# Redesigning an antibody Fv against sporulation protein Cse60

The target is sporulation protein Cse60 from Bacillota, possibly a single domain of it: MKIKIFKDFIGDGFDIVNLENEINNFIKNKKVIDIKQSVIYDNEIGQGFITMTVLYENTKKIDNDYKLL

The starting Fv, numbered sequentially along each chain: VH: QVQLVQSGAEVKKPGASVKVSCKASGYSFTDYTLHWVRQAPGQGLEWMGRINFDKGYIKYAPRLQDRVTMTRDTSTSTVYMELSSLRSEDTAVYYCASEYGFFQYWGQGTTVTVSS VL: DVVMTQSPLSLPVTLGQPASISCKSSQSVTEDFGILYFNWFQQRPGQSPRRLIYQASYRVPGVPDRFSGSGSGTDFTLKISRVEAEDVGVYYCLQAGPDETLFGQGTRLEIK

Here is the predicted structure of the unmutated complex.
């Protein structure tokens, strides 16, 4: 069982599609167990932050015996 | 101390290109988006585009997307804006601005004059 | 195309009196995770712009509390409760979205 953390700033340049693409590209060959989202806004520095924590397993290696089919 | 220092003034002919640099100094610029904004003489502010310094995501203003190119050099903390096929209406002061610190950090501006 | 319209474009105000600036967007302003991408900027004569208000209603640290912002959706307002001489300049609304960022035309505030 492994984790991957994706992080981005939520500011005027934020584009959620970029974050979605990063996550989707990562998980396309993984067994996803859970995804957790955290959003905070730090008023002292004027920045929002999003983190996406993906809990996953690598897909099991396909047995070469299936290649004959 | 956070600073954005831009390259110097330029005089260009119609049809030429200009490349303006913006060097960031101070803490933590790599995680923030920089914007390019221009202001023609006596006119308001016009957003030209943005570039995320760390991840390199770029968005251009639709009216300029065929003529503007933005790049960054993370090793020197510098972003670049290049505007091609210059016209007289491109005469303006060009600013870079950082999202860091509530957009309180703007470059000093770069005057680009396009004249025949 | 999204259009931002500021009114008035010229705002002469007596020192110590209130001022109000309106900004209208042709489309609802983008919001992600409760963070609204609407801002007010000030440009004093001969200076670079600075942000006054973020998320429509929050003051940037160091901005005097005589400045306040309000609004949602398409209609936004900047108010100055008592105008001071240092408030002279041009005020811009700005919205950000996934495709572009747009400034309003600006409102020139002057002491009459």

All structures and binding outcomes here are computational predictions, not experimental measurements.

## Design 1

Q: VH Phe102, in CDR-H3, rests on target Gly46. VL Thr30 has no lasting contact, and VL Thr101 grazes target Asp12. What does VH F102Y + VL T30V + VL T101S do?

A: It scores level with the start, which remains the working design. Tyr102 keeps Gly46 and adds a hydrogen bond to the target Asn43 backbone, without evident benefit. Neither new VL residue engages the target.

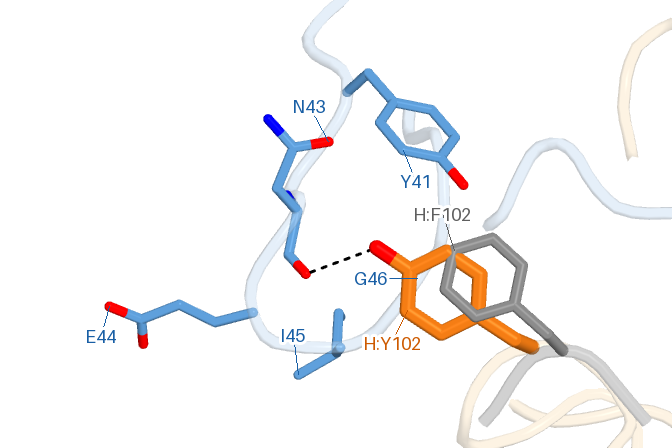
VH F102Y near target Asn43 and Gly46, with the old side chain gray, the new one orange and target residues blue. These views use one predicted model apiece and draw its polar contacts as dashes; only those that persist from model to model count as bonds in the text.

## Design 2

Q: VH Arg50 hydrogen-bonds to the target Gly13 backbone. VH Tyr57 touches target Asn18 and hydrogen-bonds to Glu22. VL Phe33 covers target Ile10, Phe14, Ile16, Val39 and Ile50. How does VH R50N + VH Y57L + VL F33H fare?

A: It ranks worse, and the model cannot place it reliably. Shorter VH side chains may miss their hydrogen bonds, and polar histidine may suit the hydrophobic patch poorly, but these effects cannot be separated.

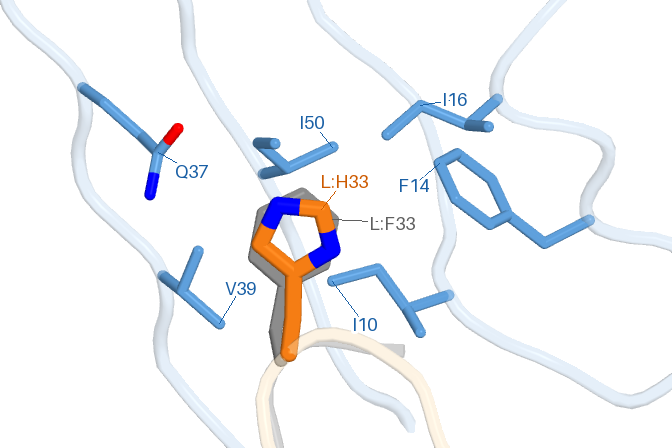
VL F33H, overlaid on the earlier complex, near target Ile10, Phe14 and Val39.

## Design 3

Q: VH Lys55, in CDR-H2, forms salt bridges with target Asp8 and Glu22 and hydrogen-bonds to the Lys7 backbone. VH Tyr100 brushes target Gln47. VL Tyr54 touches target Tyr41 and hydrogen-bonds to Asn43. What follows from VH K55T + VH Y100F + VL Y54F?

A: The variant is predicted to bind more weakly, with no dependable placement. Losing lysine's charge is a plausible cause, though both tyrosine hydroxyls go too.

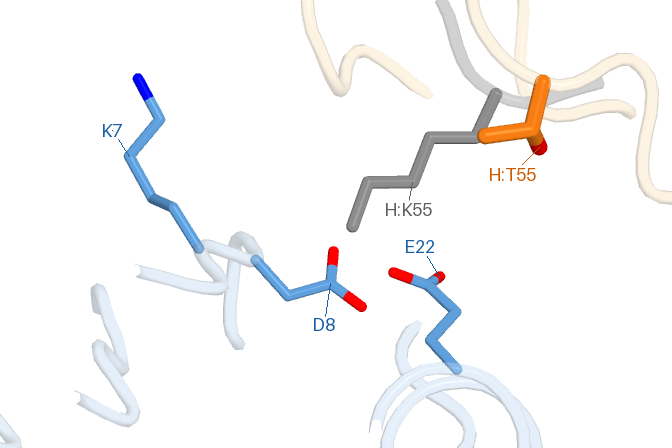
VH K55T, overlaid on the earlier complex, near target Lys7, Asp8 and Glu22.

## Design 4

Q: VH Tyr100, in CDR-H3, only skims target Gln47. What is the effect of VH Y100D?

A: The change is predicted to be harmless, and the working design stays. Asp100 makes no lasting contact, while VH Phe29 replaces VH Tyr32 against target Phe9. The tyrosine apparently contributes little here.

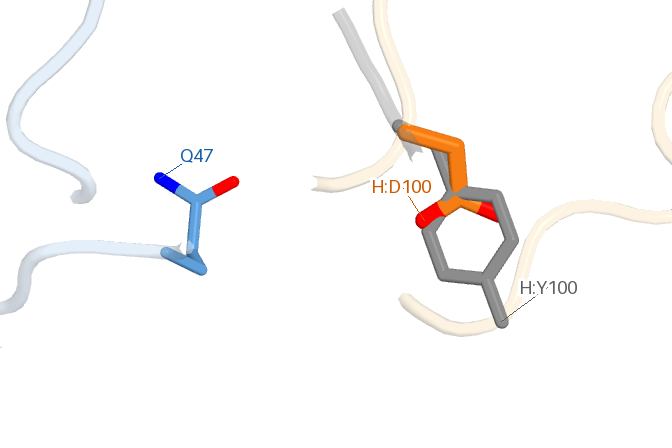
VH Y100D near target Gln47.

## Design 5

Q: VH Tyr57, in CDR-H2, lies against Asn18 and hydrogen-bonds to Glu22, both in a target helix. How does VH Y57F compare?

A: It scores below the working design, and its position on the target is uncertain. Only the hydroxyl is removed, so the hydrogen bond to Glu22 probably matters.

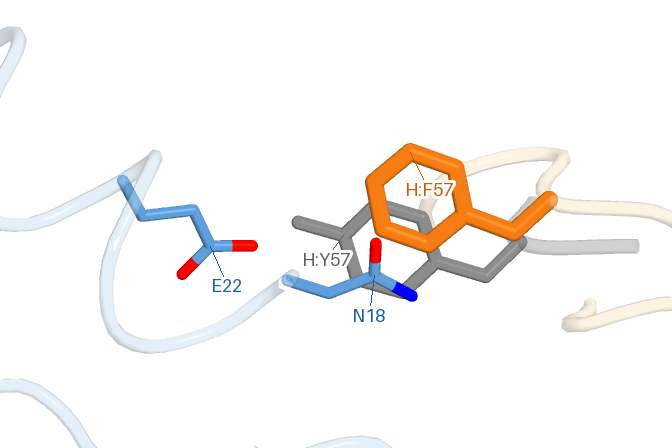
VH Y57F near target Asn18 and Glu22.

## Design 6

Q: VH Asp31 touches target Phe9, VH Lys55 pairs with target Asp8 and Glu22, and VH Tyr57 also bonds to Glu22. What about VH D31F + VH K55D + VH Y57T?

A: The combination is predicted to be harmful, and no trustworthy complex emerges. Asp55 would face like charges, and threonine is probably too short to replace tyrosine. Phe31 cannot be judged separately.

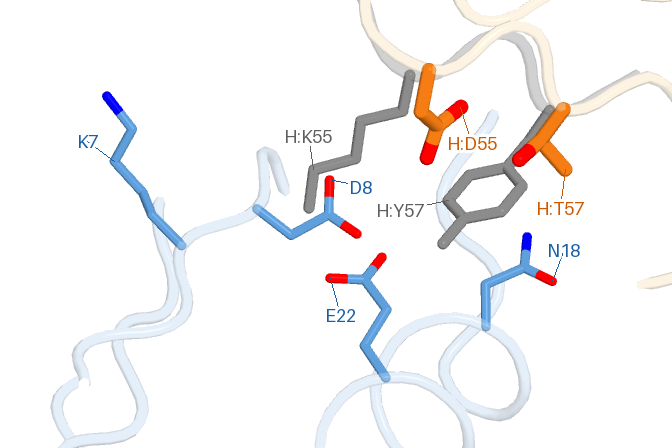
VH K55D + VH Y57T, overlaid on the earlier complex, near target Asp8, Asn18 and Glu22.

## Design 7

Q: VH Phe102 sits against target Gly46, beside the loop running from Asn43 to Ile45. What does VH F102K do?

A: It is predicted to bind more tightly and becomes the working design. Lys102 hydrogen-bonds to the target Glu44 backbone, lies against Ile45 and bonds with it backbone to backbone. A flexible, positive side chain may fit this acidic loop better than either aromatic ring tried.

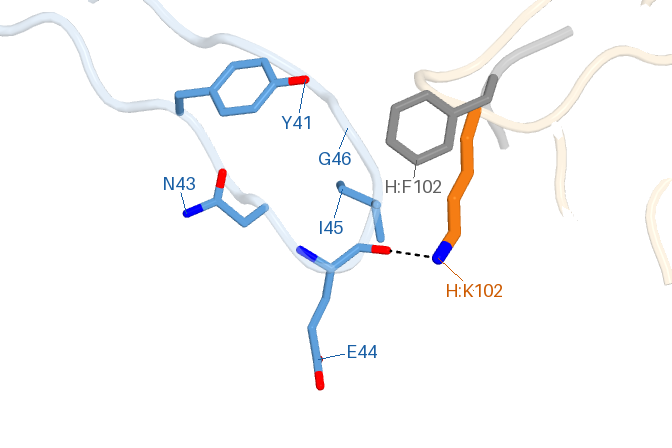
VH F102K near target Glu44, Ile45 and Gly46.

## Design 8

Q: VL Asp99, in CDR-L3, has no persistent target contact. How does VL D99E rank?

A: It ranks about the same and is not kept. Glutamate preserves the charge and likewise makes no lasting contact.

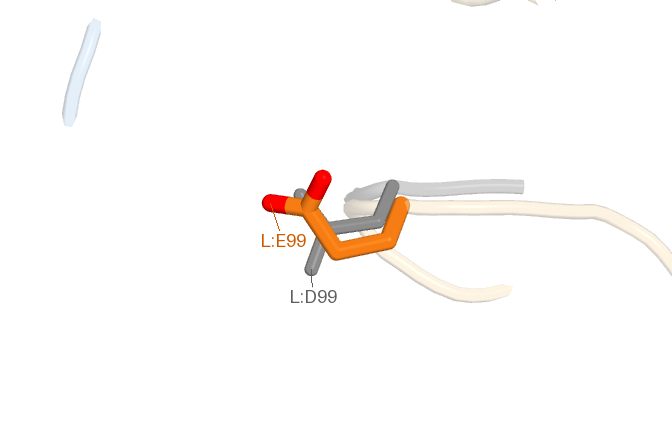
VL D99E, with no target residue close enough to draw.

## Design 9

Q: VH Lys55 pairs with target Asp8 and Glu22, VH Tyr57 contacts target Asn18 and Glu22, and VL Pro98 touches target Asp15. What comes of VH K55W + VH Y57D + VL P98R?

A: It ranks far worse, and the model settles on no reliable arrangement. Removing a positive charge and adding a negative one beside Glu22 is a likely cause, although Arg98 may contribute.

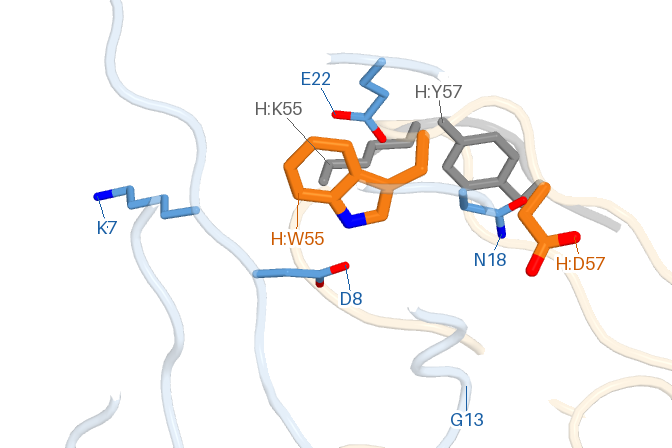
VH K55W + VH Y57D, overlaid on the earlier complex, near target Asp8, Asn18 and Glu22.

## Design 10

Q: VH Lys55 bridges target Asp8 and Glu22, and VH Phe103 makes no lasting contact. VL Tyr37 rests on target Gly11 and hydrogen-bonds to its backbone. How does VH K55Y + VH F103W + VL Y37Q fare?

A: It scores far below the working design and cannot be positioned with confidence. Tyrosine cannot form lysine's salt bridges, and glutamine offers Gly11 no flat ring. Any of the changes could be responsible.

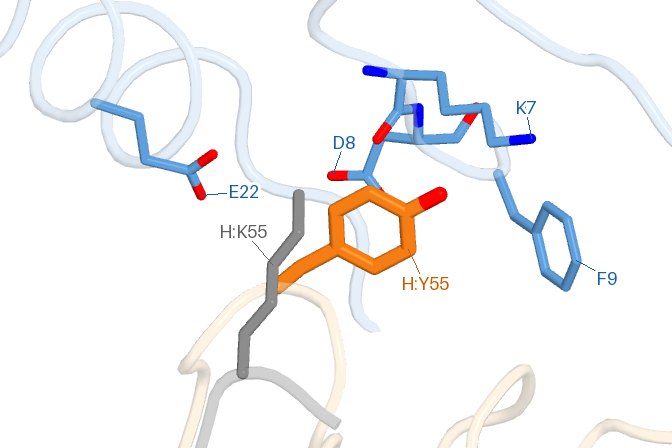
VH K55Y, overlaid on the earlier complex, near target Lys7, Asp8 and Glu22.

## Design 11

Q: VH Phe29 touches target Phe9, VH Tyr57 contacts target Asn18 and Glu22, and the framework residue VL Tyr54 grazes target Tyr41 and Gly46. What does VH F29L + VH Y57F + VL Y54D do?

A: Binding is predicted to be weaker. Leu29 loses Phe9, Phe57 keeps Asn18 but loses Glu22, and Asp54 hydrogen-bonds to Tyr41. The result agrees with design 5, though the blame may be shared.

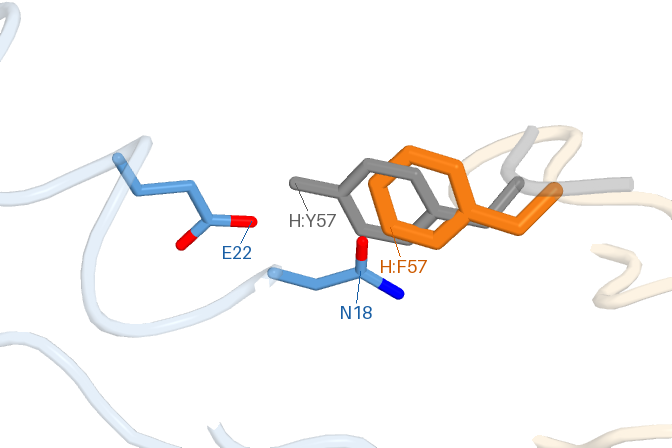
VH Y57F near target Asn18 and Glu22.

## Design 12

Q: VH Tyr100 now lies against target Phe9, Ile45 and Gln47. What is the effect of VH Y100R?

A: The ranking is essentially unchanged, so the working design stays. Of those contacts, Arg100 keeps only Ile45, while VH Thr33 gains a hydrogen bond to the target Asp12 backbone. Position 100 again seems tolerant.

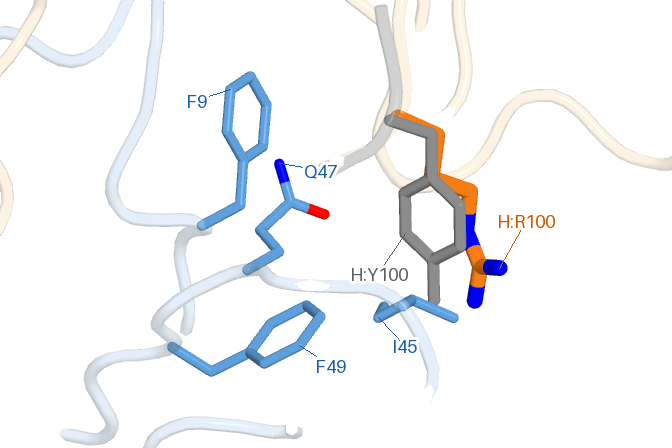
VH Y100R near target Phe9, Ile45 and Gln47.

## Design 13

Q: VH Thr33 brushes target Asp12 and Gly13, VH Asn52 has no lasting contact, and VL Tyr37 hydrogen-bonds to the target Gly11 backbone. How does VH T33I + VH N52R + VL Y37F compare?

A: It ranks better, and all three changes enter the working design. Ile33 and Arg52 both press against target Phe9, and Arg52 forms a salt bridge with Asp8. Phe37 gives up the hydrogen bond but covers Gly11, Asp12 and Phe14. Added nonpolar contact and charge pairing probably help, though no change is tested alone.

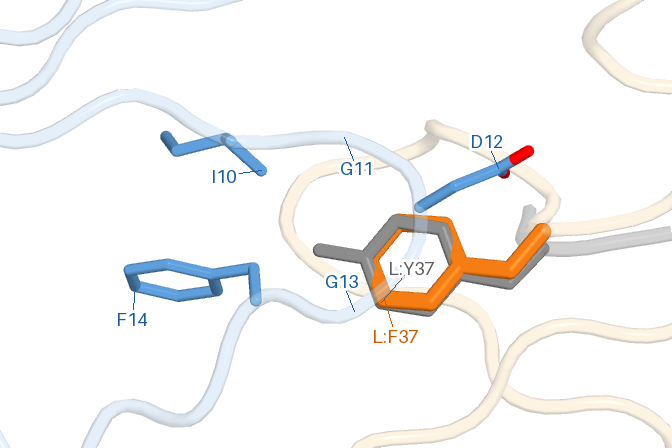
VL Y37F near target Gly11, Asp12 and Phe14.

## Design 14

Q: VL Tyr54 now rests on target Gly46. What follows from VL Y54L?

A: The variant scores far below the working design. Leu54 hardly reaches Gly46, and hydrogen bonds from VH Lys102 to the target Asn43 backbone and from VL Gln55 to the Gly46 backbone disappear. Tyrosine may support its neighbors along this loop in a way that smaller, branched leucine cannot.

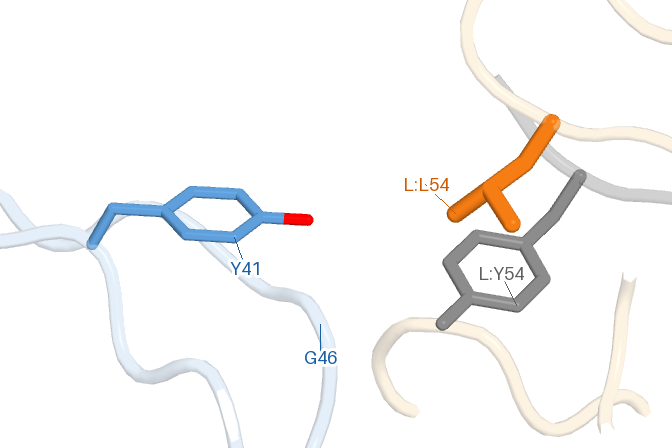
VL Y54L near target Tyr41 and Gly46.

## Design 15

Q: VH Asp54 and VH Gln104 make no lasting contact, and VL Pro98 touches target Asp15. What does VH D54N + VH Q104F + VL P98S do?

A: The set is predicted to be helpful and is carried forward in the working design. Ser98 still touches Asp15, and neither new VH residue engages the target. VH Glu99 comes into contact with target Asp12, while VH Arg50 loses Gly13. These contacts do not explain the gain, though removing a negative charge may suit this acidic surface.

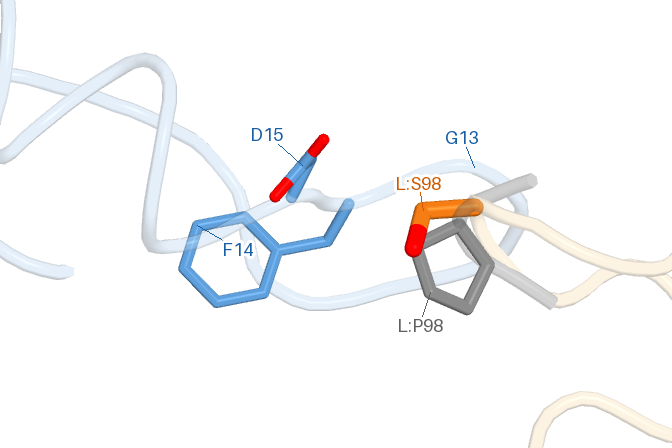
VL P98S near target Phe14 and Asp15.

## Design 16

Q: VL Phe33, in CDR-L1, lies on target Ile10 and Val39. How does VL F33D fare?

A: It is predicted to bind far more weakly. Asp33 makes no lasting contact, VL Asp32 loses target Phe14, and VL Ile35 loses Ile10. The loop seems to lose its hold on the hydrophobic patch without an aromatic anchor.

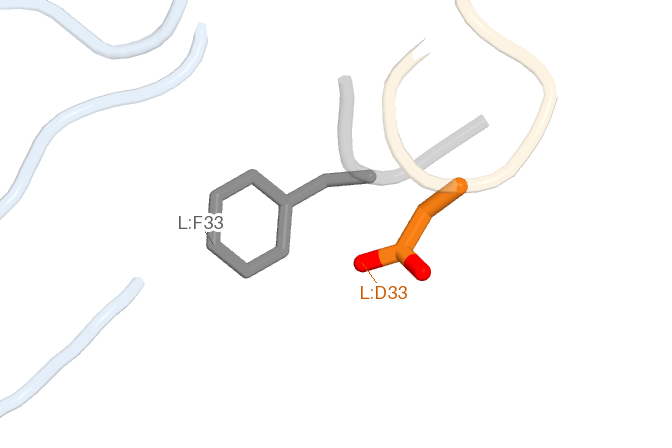
VL F33D, with the earlier binder overlaid on the new complex and no target residue close enough to draw.

## Design 17

Q: VH Tyr100 touches target Ile45, VL Asp32 touches target Phe14, and VL Phe33 covers target Ile10 and Val39. What about VH Y100R + VL D32F + VL F33D?

A: It scores level with the working design and is not kept. Asp33 only grazes Val39, but Phe32 covers Ile10, Phe14 and Ile16. Arg100 contacts target Phe9 and Phe49 and hydrogen-bonds to Gln47. The relocated ring probably makes up for F33D, perhaps with help from Arg100.

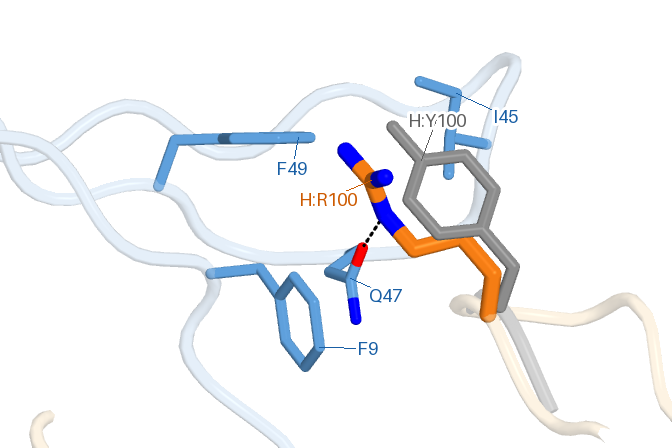
VH Y100R near target Phe9, Gln47 and Phe49.

## Design 18

Q: VH Lys55 still bonds to the target Lys7 backbone and pairs with Asp8 and Glu22. What is the effect of VH K55H?

A: The change is predicted to be harmful and is dropped. His55 holds none of these contacts. Shorter and mostly uncharged, histidine probably cannot bridge the acidic pair.

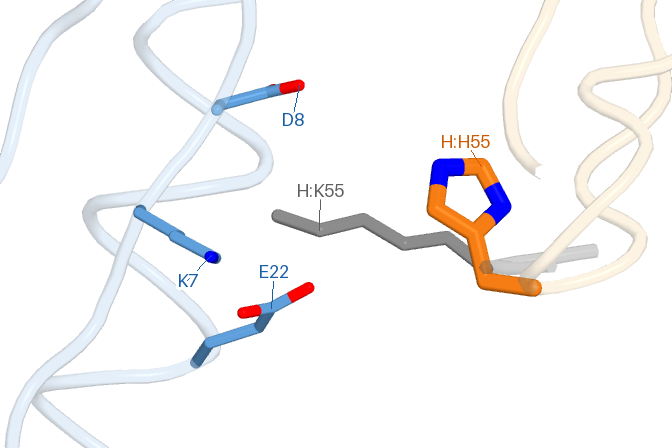
VH K55H near target Lys7, Asp8 and Glu22.

## What the predictions favor

Design 15 is the overall best, carrying VH T33I + N52R + D54N + F102K + Q104F and VL Y37F + P98S. It ranks far better than the start, and its modelled interface is moderately confident.

Its sequence: VH: QVQLVQSGAEVKKPGASVKVSCKASGYSFTDYILHWVRQAPGQGLEWMGRIRFNKGYIKYAPRLQDRVTMTRDTSTSTVYMELSSLRSEDTAVYYCASEYGKFFYWGQGTTVTVSS VL: DVVMTQSPLSLPVTLGQPASISCKSSQSVTEDFGILFFNWFQQRPGQSPRRLIYQASYRVPGVPDRFSGSGSGTDFTLKISRVEAEDVGVYYCLQAGSDETLFGQGTRLEIK

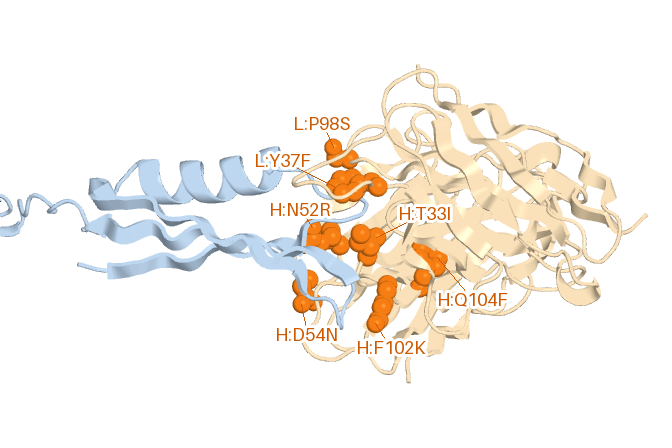
The final complex, with the target pale blue, the binder pale orange and side chains that differ from the start as orange spheres.

At target Asp8 and Glu22, the predictions favor long positive side chains and a hydrogen-bond donor: VH Lys55, VH Tyr57 and possibly VH Arg52. Every design that replaces Lys55 or Tyr57 ranks worse.

On the hydrophobic patch around target Ile10, Phe14 and Val39, they favor an aromatic ring from CDR-L1, either VL Phe33 or, in one combination, VL Phe32. VL Phe37 nearby and VH Ile33 against target Phe9 add nonpolar contact, although their individual worth is untested.

Along target Asn43 to Gly46, they favor VH Lys102 for backbone hydrogen bonds, with VL Tyr54 alongside. VH position 100 accepts either charge, and VL position 99 accepts either acid.

The predictions argue against removing the charge at VH 55 or the hydroxyl at VH 57, shrinking VL Tyr54 to leucine, and leaving the hydrophobic patch without a ring to cover it.